The target is a bacterial DUF503 domain-containing protein.

Target sequence: MVVAVLELTLTFYAESLKDKRSVVKRVLSRARSEFNVSAAEVDELDNPGGAVVAFSSVGSDRRYLEGQIMKLEEFVDRLEIAEIVDAHRELLNL

Starting nanobody, numbered sequentially along the chain: QVQLQESGGGLVQAGGSLRLSCAASGHISSRYAIGWFRQAPGKEREFVGAISLRYGYISYADSVKDRFTISRDNAKNTVYLEMNNLKPEDTAVYYCAAGFWPRGRKPSIRNAFYWGQGTQVTVSS

The two are predicted to dock like this:
């Protein structure tokens, strides 16, 4: 069993925490609609100019999951809603 | 809460050197970069240089890249700006900042989330 995790550090323009939460909600919603992943904001919750979001999926094929999280990162980047500052990827064999 | 405090500013003659320090207190995530901005009288605050805490890559403004060097001491949680061959146009208040700055793009003040109080650097001709 393989678990894939993608963690994205995001930056964007927002004037308030309310505006930031709207930006993050759109990123998570768009990702979940296109990919079979669990998704959440996981850090920088009180930072109106940034967020850390994470995505996870499970499967049996390491190469397939690795390809999936690469496509997910590209998808988030193409949304042009937020700028990806950093991406951290982890695959766990369980 | 992260606090940043600069030190090492002062008066120096043209051609001289100074080393600035930025001490970070509190816990700062490795997701941040720490860098330097400066503001000359009557001008906007401008980027000088930064170091990524996670990857250690360093970027500089074009105007300083051959004269200034950034380094860090992880044990002291401190970032240094070594300024060599100083010119009168380097006269400014120098600010330490921490933010989210993508690799390969010019760091923006808008993405600087923590700031020090500033230290004055004056270069006499």
């Amino acid at each position: 069993m393989v678990v894939a995790v993608l963690e994205l550090t995001l930056t964007f323009y927002a004037e308030s925490l309310k505006d930031k939460r709207s930006v993050v909600k759109r990123v998570l919603s768009r990702a979940r609609s296109e990919f079979n992943v669990s998704a959440a904001e996981v850090d920088e919750l009180d930072n109106p100019g940034g967020a850390v979001v994470a995505f996870s999926s499970v499967g049996s094929d390491r190469r397939y999951l690795e390809g999936q999280i690469m496509k997910l990162e590209e998808f988030v980047d193409r949304l042009e809603i937020a700028e990806i500052v950093d991406a951290h990827r982890e695959l766990l064999n369980l | 809460q992260v606090q940043l405090q600069e030190s090492g500013g002062g008066l120096v003659q043209a051609g001289g050197s100074l080393r600035l320090s930025c001490a970070a207190s509190g816990h700062i995530s490795s997701r941040y970069a720490i860098g330097w901005f400066r503001q000359a009288p009557g001008k906007e605050r401008e980027f000088v240089g930064a170091i990524s805490l996670r990857y250690g890559y360093i970027s500089y403004a074009d105007s300083v890249k051959d004269r200034f060097t950034i380094s860090r001491d992880n044990a002291k949680n401190t970032v240094y700006l070594e300024m060599n061959n100083l010119k009168p146009e380097d006269t400014a208040v120098y600010y330490c900042a921490a933010g989210f700055w993508p690799r390969g793009r010019k760091p923006s003040i808008r993405n600087a989330f923590y700031w020090g109080q500033g230290t004055q650097v004056t270069v006499s001709s």

All structures and outcomes here are computed predictions, and none has been confirmed by experiment.

The first mutant carries R31F, and its predicted hold on the target is much looser than that of the starting design. Binder R31, in CDR1, forms salt bridges with target E7 and D43 and lies against target V52. With phenylalanine there, the model cannot place the binder reliably. A neutral ring cannot pair with carboxylates, which probably accounts for the loss. The start remains the working design.

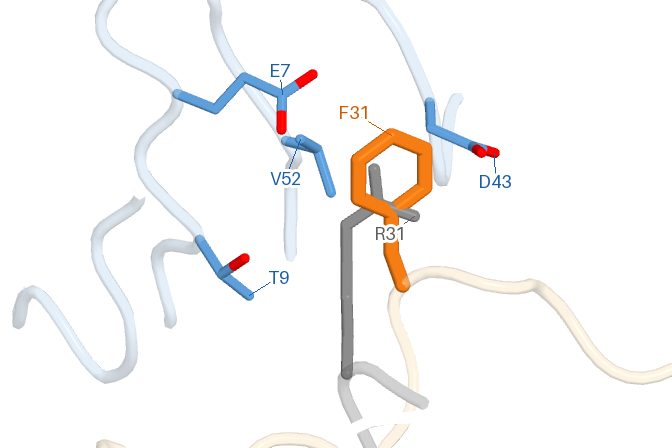
R31F near target E7, T9, D43 and V52, with the old side chain in gray, the new one in orange and target residues in blue. The close-ups each come from a single predicted structure, whose polar contacts are dashed; only those that persist from model to model count as bonds in the text.

When you put R54K+R110Y into the binder, predicted affinity rises. In CDR2, lysine 54 keeps the salt bridge that arginine made with target D86. In CDR3, tyrosine 110 rests against target Y13, as arginine did before it. An aromatic ring may be a better partner for that tyrosine, but the contacts are of the same kind as before, and neither substitution is tested alone. Both are carried into the working design.

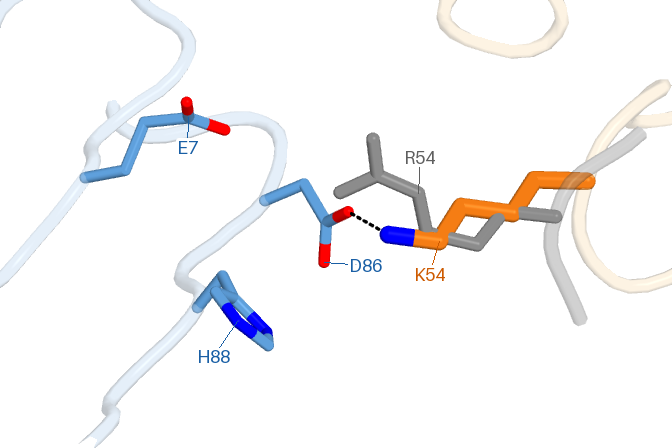
R54K beside target E7, D86 and H88.

Compared with the working design, the binder carrying W101S shows a large loss of predicted affinity. Binder W101, in CDR3, only grazes target V85, yet the serine mutant has no dependable binding pose. So light a contact does not explain the drop. The large ring may instead support the shape of the loop, and the tryptophan is kept.

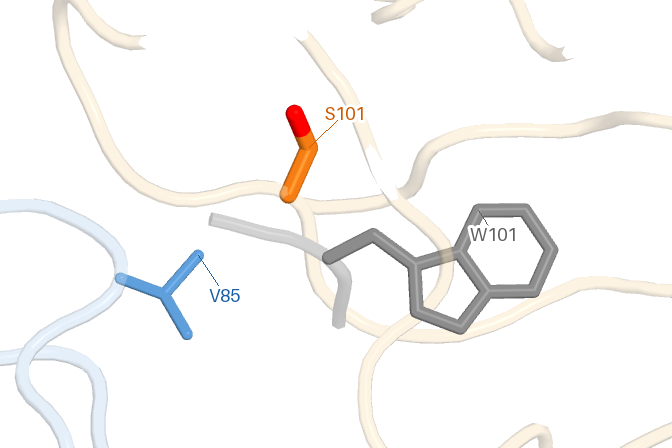
W101S near target V85, with the mutant overlaid on the earlier design's pose.

The next substitution is S108A, and the modelled hold on the target is far looser. Binder S108, also in CDR3, has no consistent contact with the target, but with alanine the complex can no longer be modelled with confidence. The contacts offer no explanation. Only a hydroxyl is removed, so a hydrogen bond within the nanobody is one possibility. Serine stays.

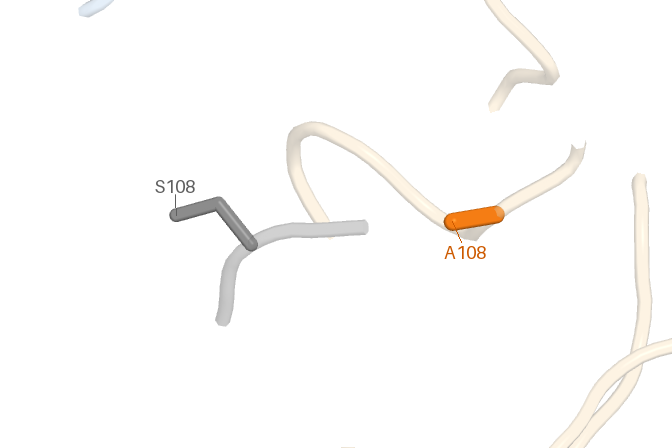
S108A overlaid on the earlier design's pose, with no target residue close enough to draw.

With R31N in the binder, predicted affinity falls sharply. In the working design, binder R31 hydrogen-bonds to target T9 in addition to pairing with E7 and D43 and touching V52. The asparagine mutant settles into no clear pose. Asparagine can donate hydrogen bonds, but it is short and uncharged, so it is probably a poor stand-in beside the acidic residues. It is not adopted.

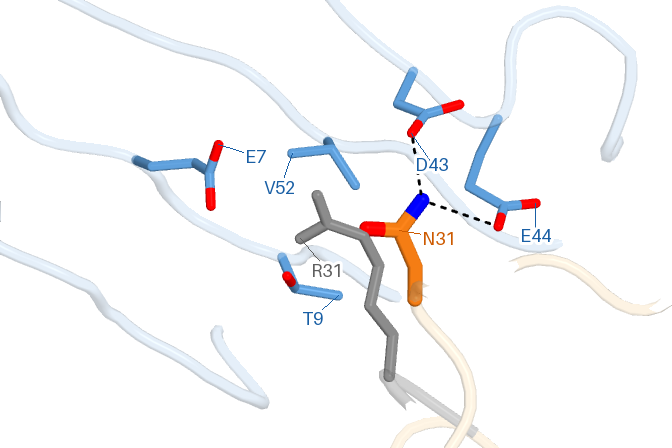
R31N among target E7, T9, D43, E44 and V52.

R31F, now made on the design containing K54 and Y110, again shows a large loss of predicted affinity. The arginine's links to target E7, D43, T9 and V52 give way to an uncertain placement of the whole binder. The substitutions in CDR2 and CDR3 evidently do not make up for a hydrophobic ring at this charged site, and R31 is retained.

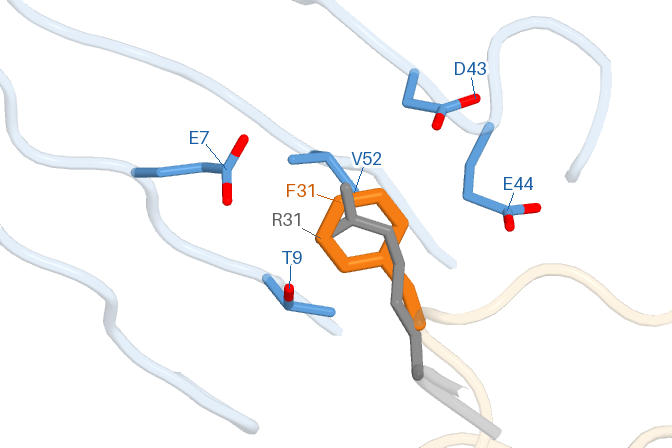
R31F among target E7, T9, D43, E44 and V52.

The next mutant combines F100N+Y110L, and its predicted grip is much weaker. Binder F100, in CDR3, lies across target T9, T11, E44, G50 and V85, while binder Y110 meets target Y13. The mutant yields no trustworthy pose. Asparagine offers far less nonpolar surface than phenylalanine, and leucine lacks the flat ring of tyrosine. Either could matter, and both are discarded.

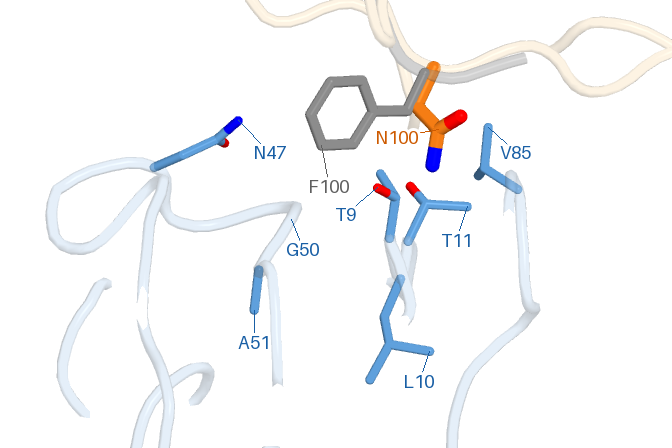
F100N near target T9, L10, T11, N47, G50, A51 and V85, with the mutant overlaid on the earlier design's pose.

Putting F100V+N111K into the binder makes predicted affinity fall steeply. The working design has the broad F100 contact and, also from CDR3, a hydrogen bond between binder N111 and target T11. The model finds no convincing arrangement for the mutant. Valine is hydrophobic but may be too small to cover the same patch, and lysine may be too long to keep the hydrogen bond. Their effects cannot be separated, and neither is kept.

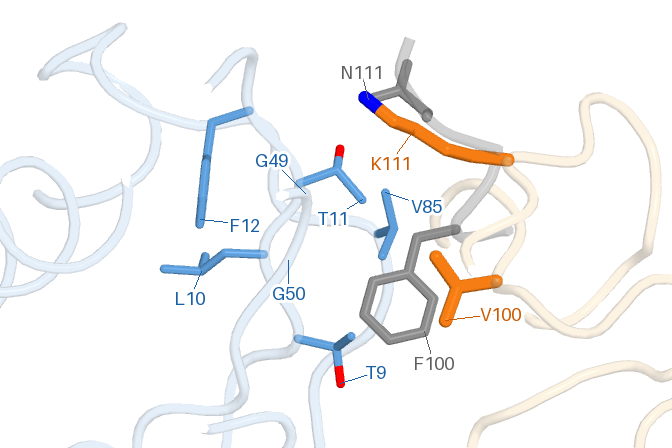
F100V+N111K near target T9, L10, T11, F12, G49, G50 and V85.

Relative to the working design, the binder carrying R31S shows a large loss of computed affinity. Serine has neither the length nor the charge with which arginine reaches target E7 and D43, and the pose again becomes uncertain. Aromatic, amide and hydroxyl side chains have all fared poorly here, which suggests that the site depends on a long, positive one. R31 stays.

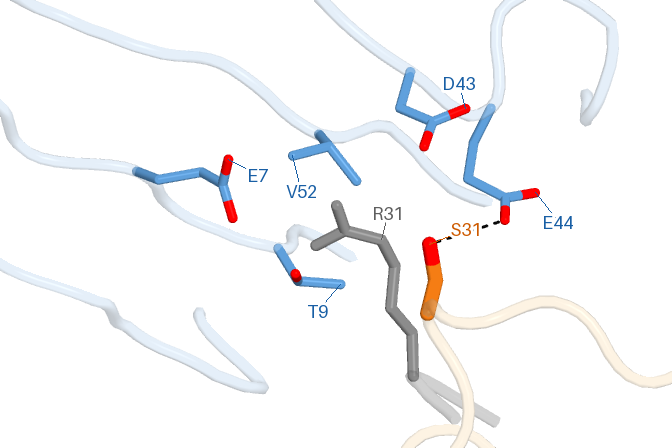
R31S among target E7, T9, D43, E44 and V52.

The next substitution is G104R, and the predicted hold on the target is tighter. Glycine at this CDR3 position makes no lasting contact, whereas arginine lies against D77 on a target helix and forms a salt bridge with it. The neighboring binder R103 gains a salt bridge with target E73, along with packing and a backbone-to-backbone hydrogen bond to target I84. Binder P102 loses its contact with target V85. The loop appears to resettle so that its positive charges meet the acidic helix, and G104R joins the working design.

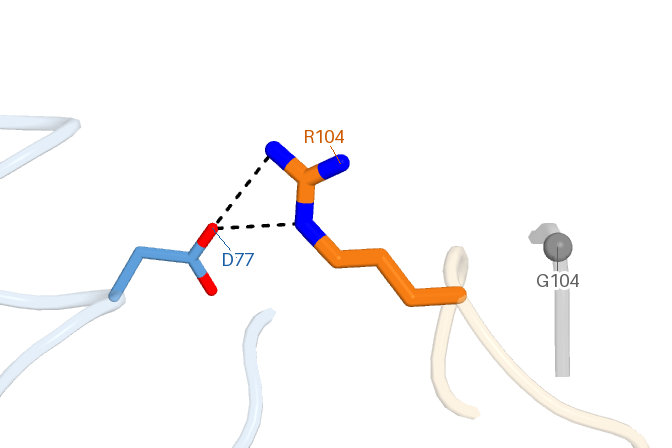
G104R beside target D77, with the old binder overlaid on the new pose.

When you put Y32I into the binder, predicted affinity drops a long way. Binder Y32, in CDR1, both leans on target E44 and hydrogen-bonds to it. Isoleucine makes no regular contact with the target. It is shorter and has no polar group, which likely leaves it with little to offer a glutamate. Tyrosine is retained.

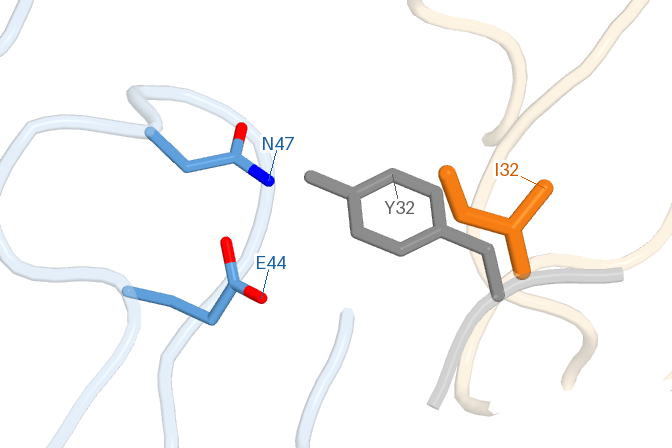
Y32I near target E44 and N47.

Compared with the working design, the binder carrying R31N+Y55D shows a loss of predicted affinity. Binder N31 still hydrogen-bonds to target T9 and touches T9 and V85, but the salt bridges to E7 and D43 and the contact with V52 are gone. In CDR2, binder Y55 packs against target D86 and hydrogen-bonds to it, while aspartate falls out of contact, perhaps repelled by the like charge. The drop is smaller than for R31N alone, but the background now includes R104, so the difference cannot be assigned to Y55D. Neither substitution is carried forward.

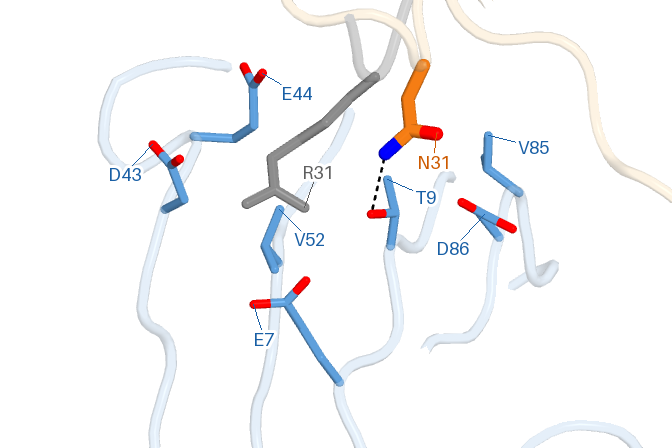
R31N near target E7, T9, D43, E44, V52, V85 and D86.

The next mutant has P102Y+N111L, and its modelled hold is far looser. In CDR3, binder P102 sits against target T11 and E83, while N111 now only brushes T11. The mutant has no well-defined pose. Tyrosine adds bulk and removes proline's restraint on the backbone, and leucine gives up a polar amide. Either might disturb the loop, and the working design is unchanged.

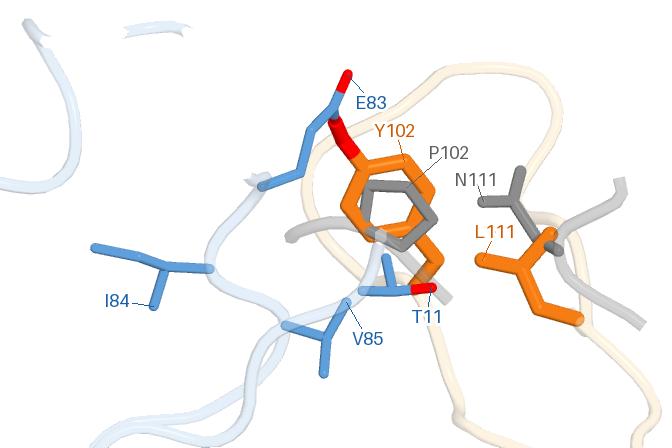
P102Y+N111L near target T11, E83, I84 and V85.

With Y32E in the binder, predicted affinity falls. Glutamate hydrogen-bonds to target N47 but loses the tyrosine's contacts with E44. Elsewhere, binder S29 gains a hydrogen bond to target E44, binder R31 packs against target D43, and binder Y55 hydrogen-bonds to target H88, while binder R104 loses its packing on target D77. These new polar contacts may be why the loss is milder than with isoleucine. Both results suggest that E44 is best met by a ring bearing a hydroxyl, and Y32 stays.

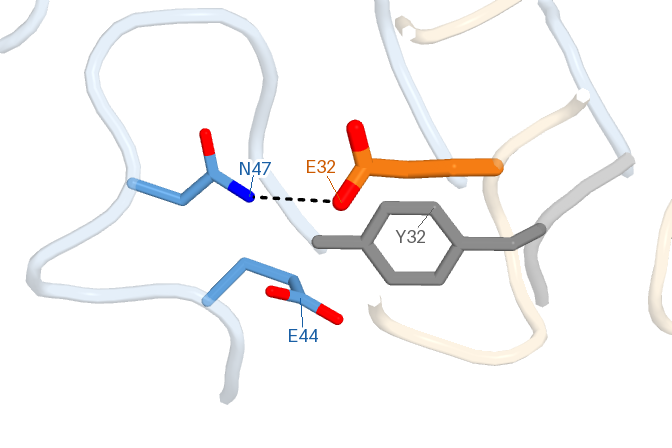
Y32E near target E44 and N47.

Against the working design, the binder carrying Y57S shows a gain in predicted affinity. Neither tyrosine nor serine at this CDR2 position touches the target consistently, so the contacts do not explain the gain. The smaller side chain could act indirectly, through the nearby binder residues K54 and Y55. Y57S enters the working design.

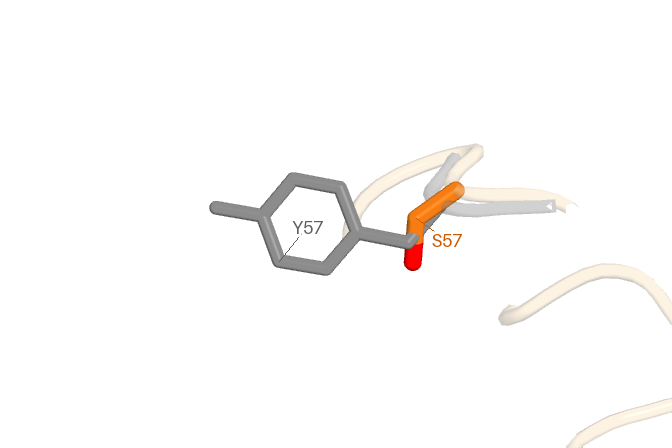
Y57S, with no target residue close enough to draw.

The substitution R104H gives a looser predicted hold on the target. Binder R104 packs against target D77 and pairs with its charge, whereas histidine stays out of contact. Binder R103 also loses the salt bridge it has by now formed with D77. Histidine is shorter and mostly uncharged at neutral pH. Taken with the glycine result, this suggests that position 104 needs both reach and positive charge, and arginine is kept.

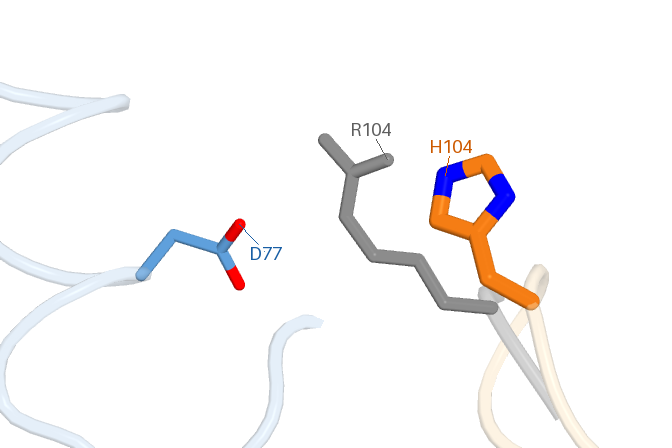
R104H beside target D77.

The best design overall is the starting nanobody with R54K+Y57S+G104R+R110Y. Its interface is modelled with confidence, and its predicted affinity is far better than that of the start.

Final sequence: QVQLQESGGGLVQAGGSLRLSCAASGHISSRYAIGWFRQAPGKEREFVGAISLKYGSISYADSVKDRFTISRDNAKNTVYLEMNNLKPEDTAVYYCAAGFWPRRRKPSIYNAFYWGQGTQVTVSS

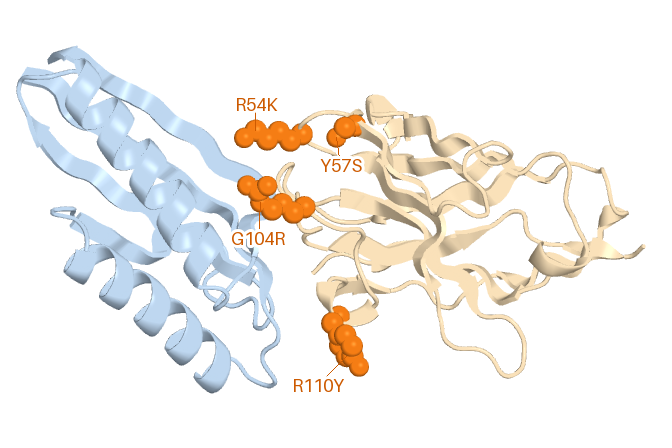
The whole final complex, with the target in pale blue, the binder in pale orange and the side chains that differ from the start as orange spheres.

The predictions favor a binder that brings long, positive side chains to this target's acidic residues. Binder R31 pairs with target E7 and D43, binder K54 with target D86, and binder R105 with target E83. Binder R103 and R104 extend the interface to the target helix, with R103 reaching E73 and both reaching D77, while the R103 backbone bonds to the target strand at I84.

Aromatic side chains are favored among these charges. Binder Y32 hydrogen-bonds to target E44 and N47, and binder Y55 to target D86. Binder F100 covers target T9, E44, G50 and V85, binder Y110 meets target Y13, and binder F113 lies on target N47 and G49. Binder P102 fits against target T11 and E83. The support for F100, P102, Y55 and Y110 comes only from combined substitutions, and R103, R105 and F113 are never varied.

The predictions disfavor neutral replacements at binder positions 31 and 104, and aliphatic or acidic ones at 32. They also favor leaving binder W101 and S108 in place, although these hardly meet the target, and they prefer serine to tyrosine at binder position 57.